# Nanobody mutants against 7,8-dihydroneopterin aldolase

The nanobody covers a patch of 7,8-dihydroneopterin aldolase from Flavobacteriales where a short helix presents glutamates beside a valine and an isoleucine. Nearby lie two tyrosines and loops bearing lysine and proline. All structures here are models, and the effects on binding are computed from them rather than measured.

Target sequence: MYKIYVENIRCYSYHGCLEEETVIGGNYVVDVVVDLENPKLSGNDDLKETIDYCDVTNVVKDVMKTPKKLIETVCETICDRILALSENIQKAEVSLTKIKPPIDGDVEKVKVVITKER

Starting nanobody: QVQLVESGGGLVQAGGSLRLSCAASGFTFSDDDAGWYRQAPGKQRELVAAINTDEVTGYADFVEGRFTISRGNAKNTVYLQMNSLSVEDTAVYYCATARLEGFRIVDFYWGQGTQVTVSS

In silico complex, binder last:
């Protein structure tokens, strides 16, 4: 079993519960960790033998386009879509971070982490 | 005096198009983000589209590629092009803008709204 890390996927998105928040939008960072069952890699340098990490970033970008009230909902959707990319994916962990949220206090980041297994 | 003035609403047949405009007056924006909301009778007001100062956009699910938000450079104006309209799009459409101080929203302005009515 091995891991692929796709980190620091930057998105500008309009998630949030407050109307004002959905107008201004926000900066988000998504990190994805995928645990793969170790297939016999043939040494042929073939994308069919592993996951195309471009597919991971495309899933993230697609999900982040649609505003949702709860970033937990967004994060869970990304996990589900990542797991659906390949039967060889045993576990997906998605970290969704909102940078400088418009909340009271000196809060730099709010992060939600969701892990899903087959 | 800060004002947002919507225009371009009206009566249109299903399948038709409208272009809404929102002009800001009484000040010069430098960092204002903007959006369009709508409220149908008996329903809650809902986001339609948003655009930031870098022209990054977001759209509600129900838009389904039919609407386009844009802004006029140097004009303090935001547009909503609405194509392939259906009866479900009938609502009062409001533009909104938000001002920030640092990362806090310090002002939030709504327009008075413009009616869009789509007939079958």
């Amino acid at each position: 079993m091995y891991k692929i890390y796709v980190e620091n996927i930057r998105c500008y998105s309009y998630h949030g519960c407050l109307e004002e928040e959905t107008v201004i939008g926000g900066n988000y960072v998504v990190d994805v960790v995928v645990d793969l069952e170790n297939p016999k890699l043939s040494g042929n340098d073939d994308l069919k033998e592993t996951i195309d990490y471009c597919d991971v970033t495309n899933v993230v970008k697609d999900v982040m386009k649609t505003p949702k009230k709860l970033i937990e909902t967004v994060c869970e959707t990304i996990c589900d879509r990542i797991l659906a990319l390949s039967e060889n994916i045993q576990k997906a962990e998605v970290s969704l971070t909102k940078i400088k949220p418009p909340i009271d206090g000196d809060v730099e980041k709010v992060k939600v982490v969701i892990t899903k297994e087959r | 005096q800060v004002q947002l003035v919507e225009s371009g609403g009206g009566l249109v047949q299903a399948g038709g198009s409208l272009r809404l405009s929102c002009a800001a007056s009484g000040f010069t924006f430098s960092d204002d983000d903007a959006g369009w909301y709508r409220q149908a009778p008996g329903k809650q007001r809902e986001l339609v589209a948003a655009i930031n100062t870098d022209e990054v956009t977001g759209y509600a699910d129900f838009v389904e590629g039919r609407f386009t938000i844009s802004r006029g450079n140097a004009k303090n104006t935001v547009y909503l092009q609405m194509n392939s309209l259906s009866v479900e799009d009938t609502a009062v459409y409001y533009c909104a803008t938000a001002r920030l101080e640092g990362f806090r929203i310090v002002d939030f302005y709504w327009g008075q709204g413009t009616q869009v009515t789509v007939s079958s």

Numbering runs sequentially along each chain and follows no antibody scheme. Residues belong to the nanobody unless marked as the target's. Each mutant is made from and compared with the current lead, initially the starting nanobody.

## A50→T + F103→M

A50 in CDR2 rests against target Y14, and F103 in CDR3 against target K100. Predicted binding is greatly reduced. No reliable pose emerges, so crowding by threonine and loss of the aromatic ring are only possible explanations.

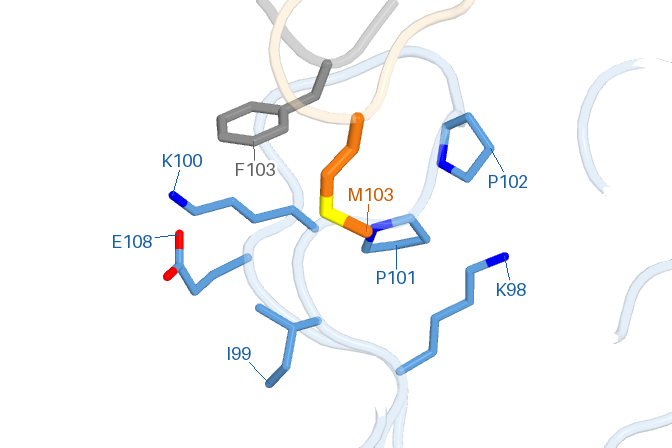
F103→M overlaid on the lead's pose near target K100 and P101, with the old side chain gray, the new one orange and target residues blue. Here and below, any dashes link polar atoms that lie close in one sampled model; the discussion ignores those that don't recur across predictions.

## G58→M + Y59→T

In CDR2, G58 grazes target Y14, while Y59 brushes target K65, T66 and P67. The mutant comes out far behind in the prediction. Its placement is uncertain, but methionine may need room that glycine does not.

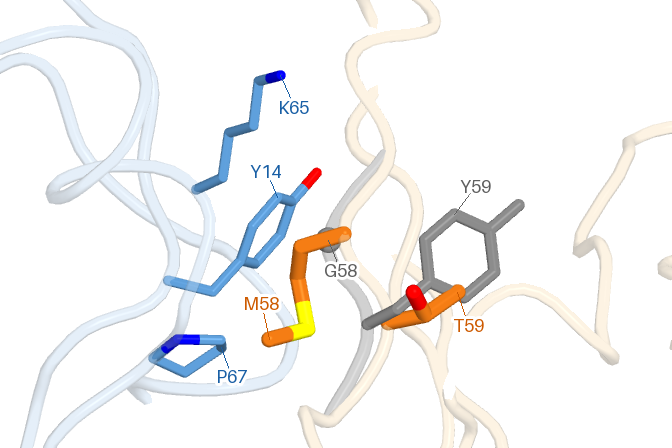
G58→M + Y59→T on the lead's pose, with target Y14, K65 and P67.

## I51→E + A98→L

I51 makes marginal contact with target Y14, as does A98 with target V23 and I24. Predicted affinity decreases, and the complex cannot be modelled with confidence. A charge at the usually inward-facing position 51 could unsettle CDR2.

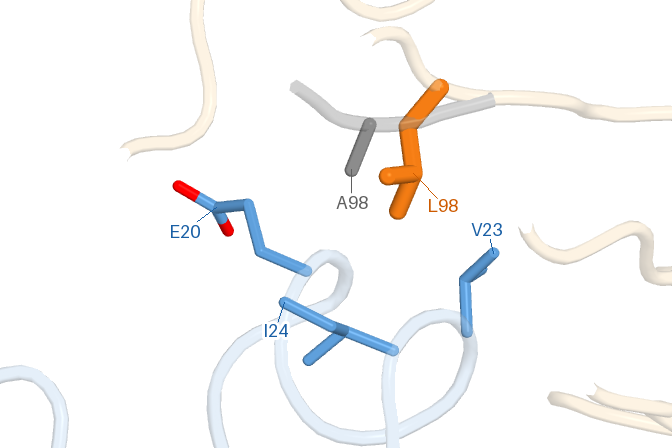
A98→L beside target E20, V23 and I24.

## I51→V + I105→R

I51 just reaches target Y14, whereas I105 in CDR3 lies against target E20 and I24. This mutant is a poorer predicted binder, with no dependable pose. Despite the nearby glutamate, arginine may be a poor substitute for isoleucine's compact hydrophobic surface.

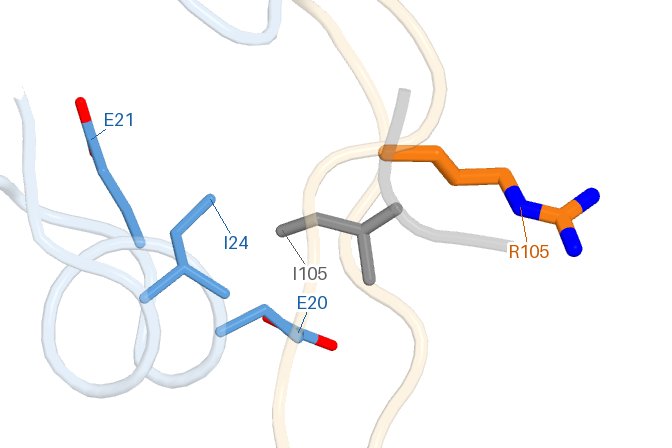
I105→R on the lead's pose, near target E20, E21 and I24.

## A50→G

This mutation removes the methyl group that meets target Y14. Predicted binding is reduced. The new geometry is unresolved, but the mutation stands alone, suggesting that alanine helps by filling space against the ring or by stiffening the backbone.

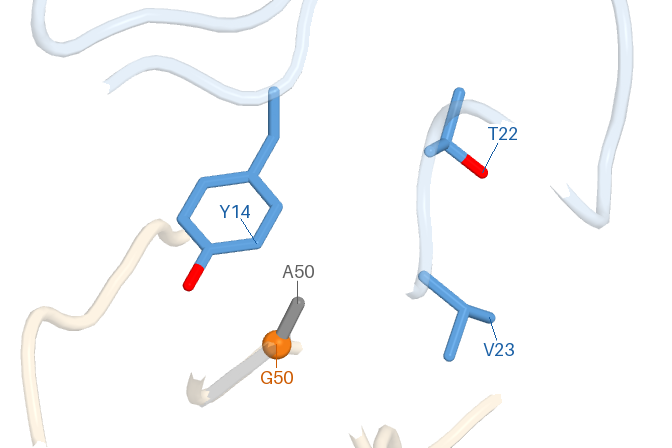
A50→G on the lead's pose, with target Y14, T22 and V23.

## I51→W + Y59→D

Both residues are peripheral, I51 near target Y14 and Y59 near target K65 to P67. The pair is predicted to impair binding and yields no trustworthy pose. Tryptophan may be too bulky, or aspartate may fail to replace the support of the tyrosine ring.

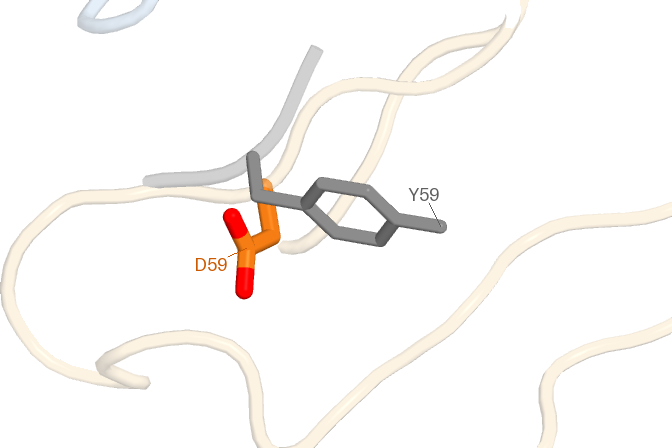
Y59→D on the lead's pose, with no target residue close enough to draw.

## D33→Y + A96→L

D33 in CDR1 sits against target V23 and I24, and A96 skims target V23. The mutant falls behind in the prediction. Its contacts are uncertain, though two larger side chains could crowd the target helix.

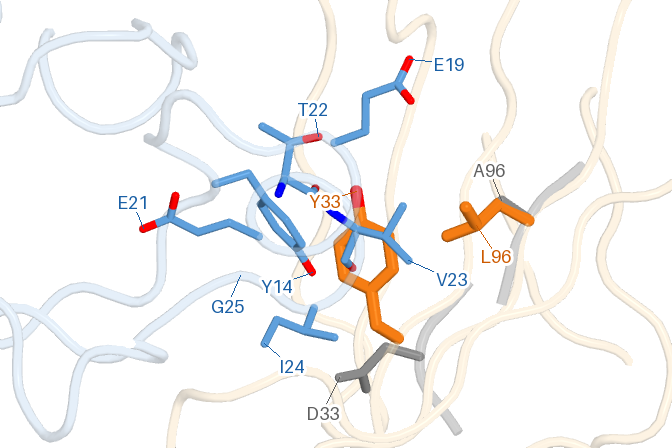
D33→Y + A96→L on the lead's pose, around target T22, V23 and I24.

## G58→M + F103→Q

G58 lies at the edge of target Y14, and F103 leans on target K100. Predicted affinity drops, with no convincing pose. Methionine's bulk may again be responsible, or glutamine may cover the lysine's hydrocarbon stem less well than a ring.

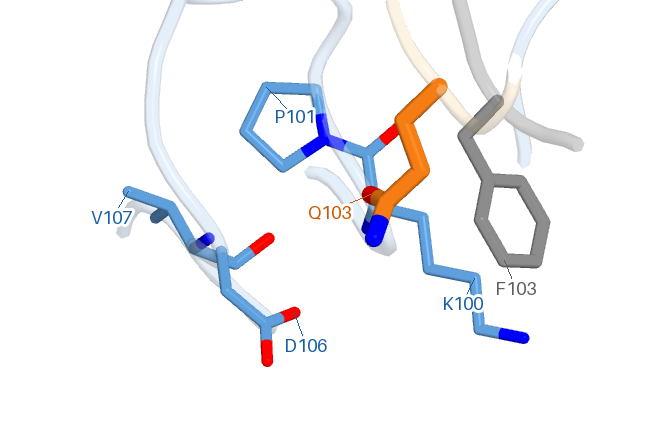
F103→Q near target K100, P101, D106 and V107.

## D33→R + F103→Y

D33, against target V23 and I24, reverses its charge, while F103, against target K100, gains a hydroxyl. Predicted binding is improved, and this mutant becomes the current lead.

R33 keeps both contacts and adds hydrogen bonds to target Y12 and the backbone of target I24. Y103 stays on target K100, while L100 loosens its contact with target I24. Arginine's reach and hydrogen-bond donors plausibly help, although neither mutation is tested alone.

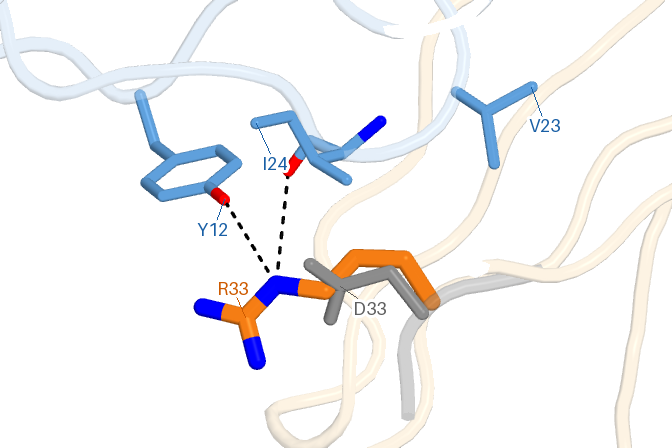
D33→R with target Y12, V23 and I24.

## N52→R + Y103→Q

N52 rests on target Y12 and hydrogen-bonds through its backbone to target Y14, while Y103 covers target K100. The result is a much poorer predicted binder that cannot be placed reliably. Arginine may not fit beside the target tyrosines, and the ring at 103 is again missing.

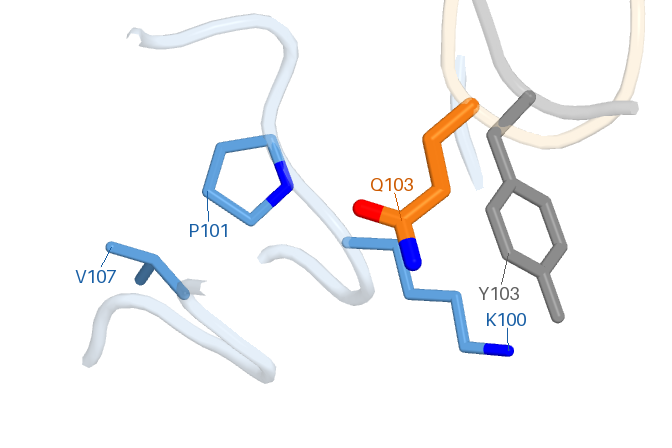
Y103→Q on the lead's pose, near target K100, P101 and V107.

## R33→D + N52→S

R33, which engages target Y12, V23 and I24, returns to aspartate, and N52, beside target Y12 and Y14, shrinks. Predicted affinity decreases.

S52 retains asparagine's contacts. D33 bonds to target Y12 and touches target I24, but leaves target V23 and bonds to the backbone of target G25 in place of I24. A98 and L100 gain contact with target I24, and F108 with target E19. These contacts do not readily explain the decline.

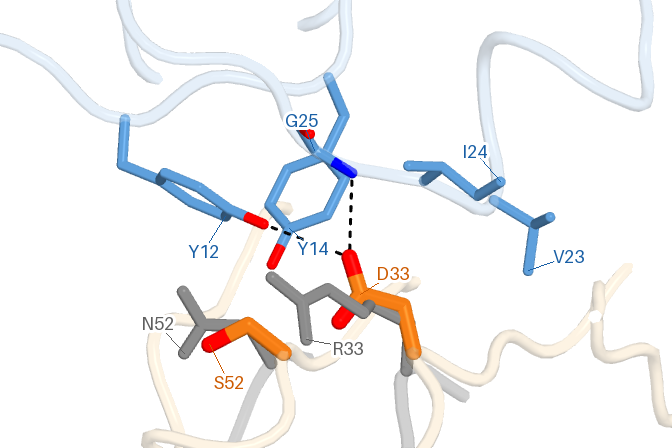
R33→D + N52→S among target Y12, Y14, I24 and G25.

## F108→E

F108 in CDR3 lies across target E20 and V23. This single mutation is predicted to impair binding severely. No credible pose remains, probably because it both removes a hydrophobic ring and puts a negative charge near target E19 and E20.

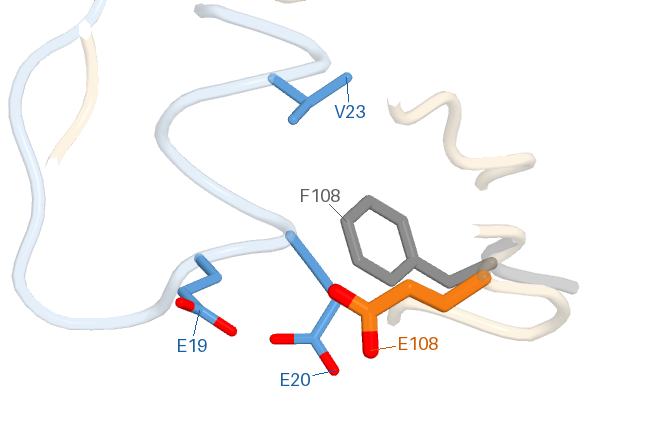
F108→E on the lead's pose, facing target E19, E20 and V23.

## T57→V + Y59→N

T57 lightly touches target Y14, and Y59 skirts target K65 to P67. Predicted binding is sharply reduced, and the pose is uncertain. Such faint contacts explain little, so these residues may instead support the shape of CDR2.

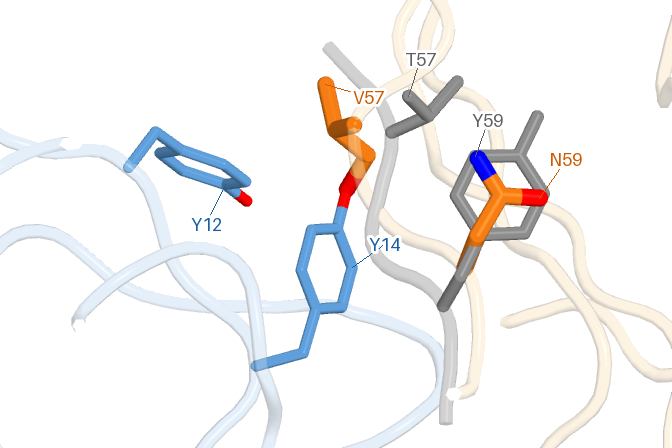
T57→V + Y59→N with target Y12 and Y14.

## Y59→L + F108→H

Y59 borders target K65 to P67, while F108 presses on target E20 and V23. The mutant lands far behind in the prediction, without a settled pose. Histidine may be too small and polar to replace phenylalanine, though losing Y59 could also contribute.

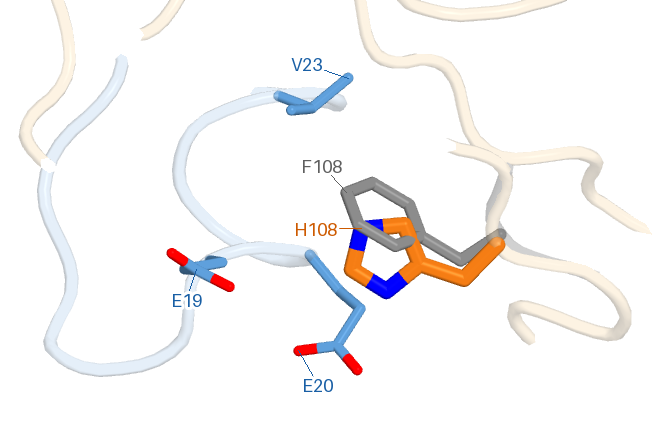
F108→H on the lead's pose, beside target E19, E20 and V23.

## L100→Q

In the current lead, L100 in CDR3 only grazes target I24. Predicted affinity increases, and the mutation is carried forward.

Q100 settles against target I24. Y103 now touches and hydrogen-bonds to target D106, and I105 reaches target P102, while F108 loses contact with target V23. A polar side chain may suit this position by letting CDR3 sit closer to the target loop.

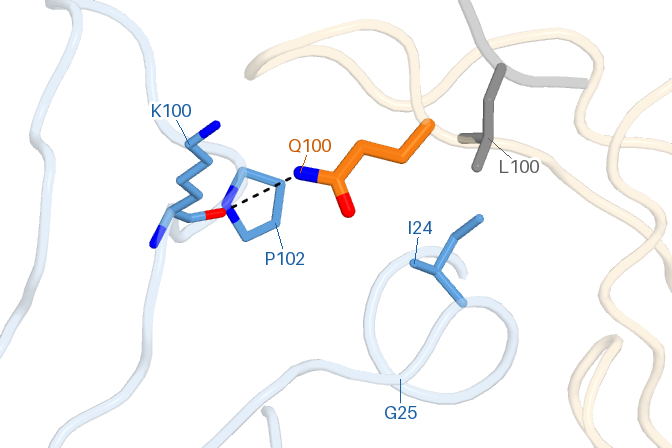
L100→Q among target I24, G25, K100 and P102.

## V56→I + I105→Y

V56 touches target Y12 and bonds through its backbone to target Y14. I105 nestles among target E20, I24 and P102. The mutant is a poorer predicted binder.

I56 preserves valine's contacts, Y105 adds target E21, and F108 regains target V23. However, framework Y37 loses a hydrogen bond to the backbone of target V23. The extra bulk may shift how the nanobody sits on the helix.

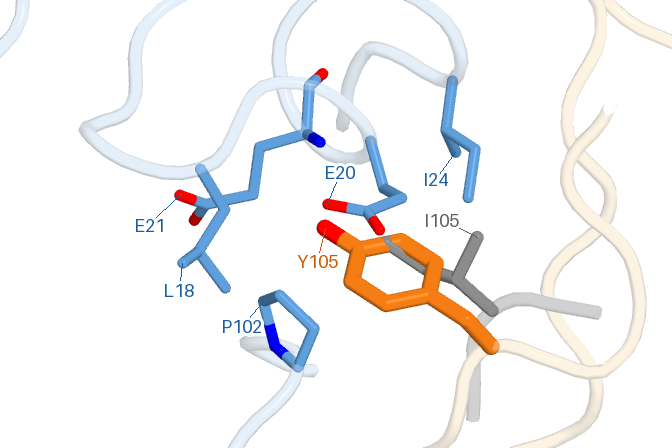
I105→Y with target E20, E21, I24 and P102.

## D32→Y + A34→F

In CDR1, D32 has no persistent target contact, and A34 only brushes target V23. The mutant comes out far ahead in the prediction and becomes the current lead.

Neither ring adds a contact, and R33 no longer rests on target V23, so the contacts do not account for the gain. The mutations may steady CDR1 through packing within the nanobody, but their separate effects are unknown.

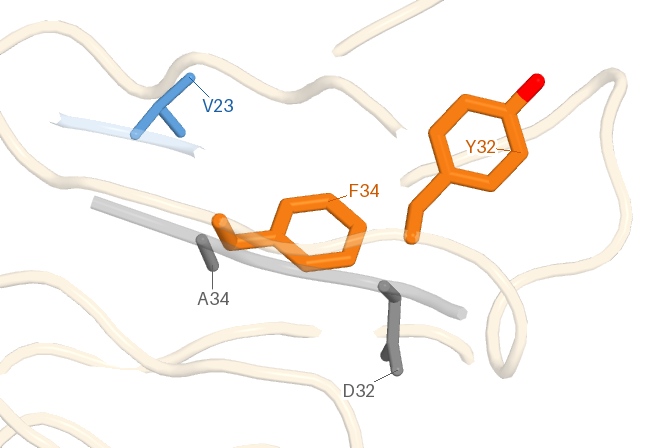
D32→Y + A34→F with target V23.

## D32→Y + D33→R + A34→F + L100→Q + F103→Y

Together, these retained mutations give the best design of the series, a far better predicted binder than the start, with a confidently modelled interface.

Final nanobody: QVQLVESGGGLVQAGGSLRLSCAASGFTFSDYRFGWYRQAPGKQRELVAAINTDEVTGYADFVEGRFTISRGNAKNTVYLQMNSLSVEDTAVYYCATARQEGYRIVDFYWGQGTQVTVSS

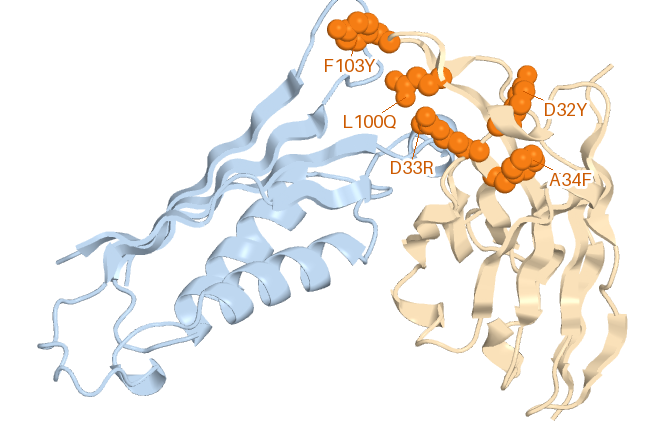
The final complex, with the target pale blue, the nanobody pale orange and side chains that differ from the start as orange spheres.

## What the target wants

At the target helix, the predictions favor hydrophobic cover combined with hydrogen bonds. I105 and F108 provide much of the cover, and A98 and the polar Q100 meet target I24. The long donor R33 bonds to target Y12 and the backbone of target I24. Framework residues, never varied here, also take part: R45 forms a salt bridge with target E19, W110 lies against that glutamate, and Y37 bonds to target T22 and the helix backbone. L47 and D61 meet target P67 and T66, respectively.

Against target Y12 and Y14, the favored designs keep compact side chains at A50, N52 and V56. They carry an aromatic ring at 103 against target K100, where tyrosine can also bond to target D106. The aromatic pair Y32 and F34 is favored too, apparently indirectly.

The clearest predicted changes to avoid are glutamate at 108 and glycine at 50. Replacing I51, G58, Y59 or I105, or removing the ring at 103, also accompanies reduced predicted binding, though that evidence comes only from paired mutations.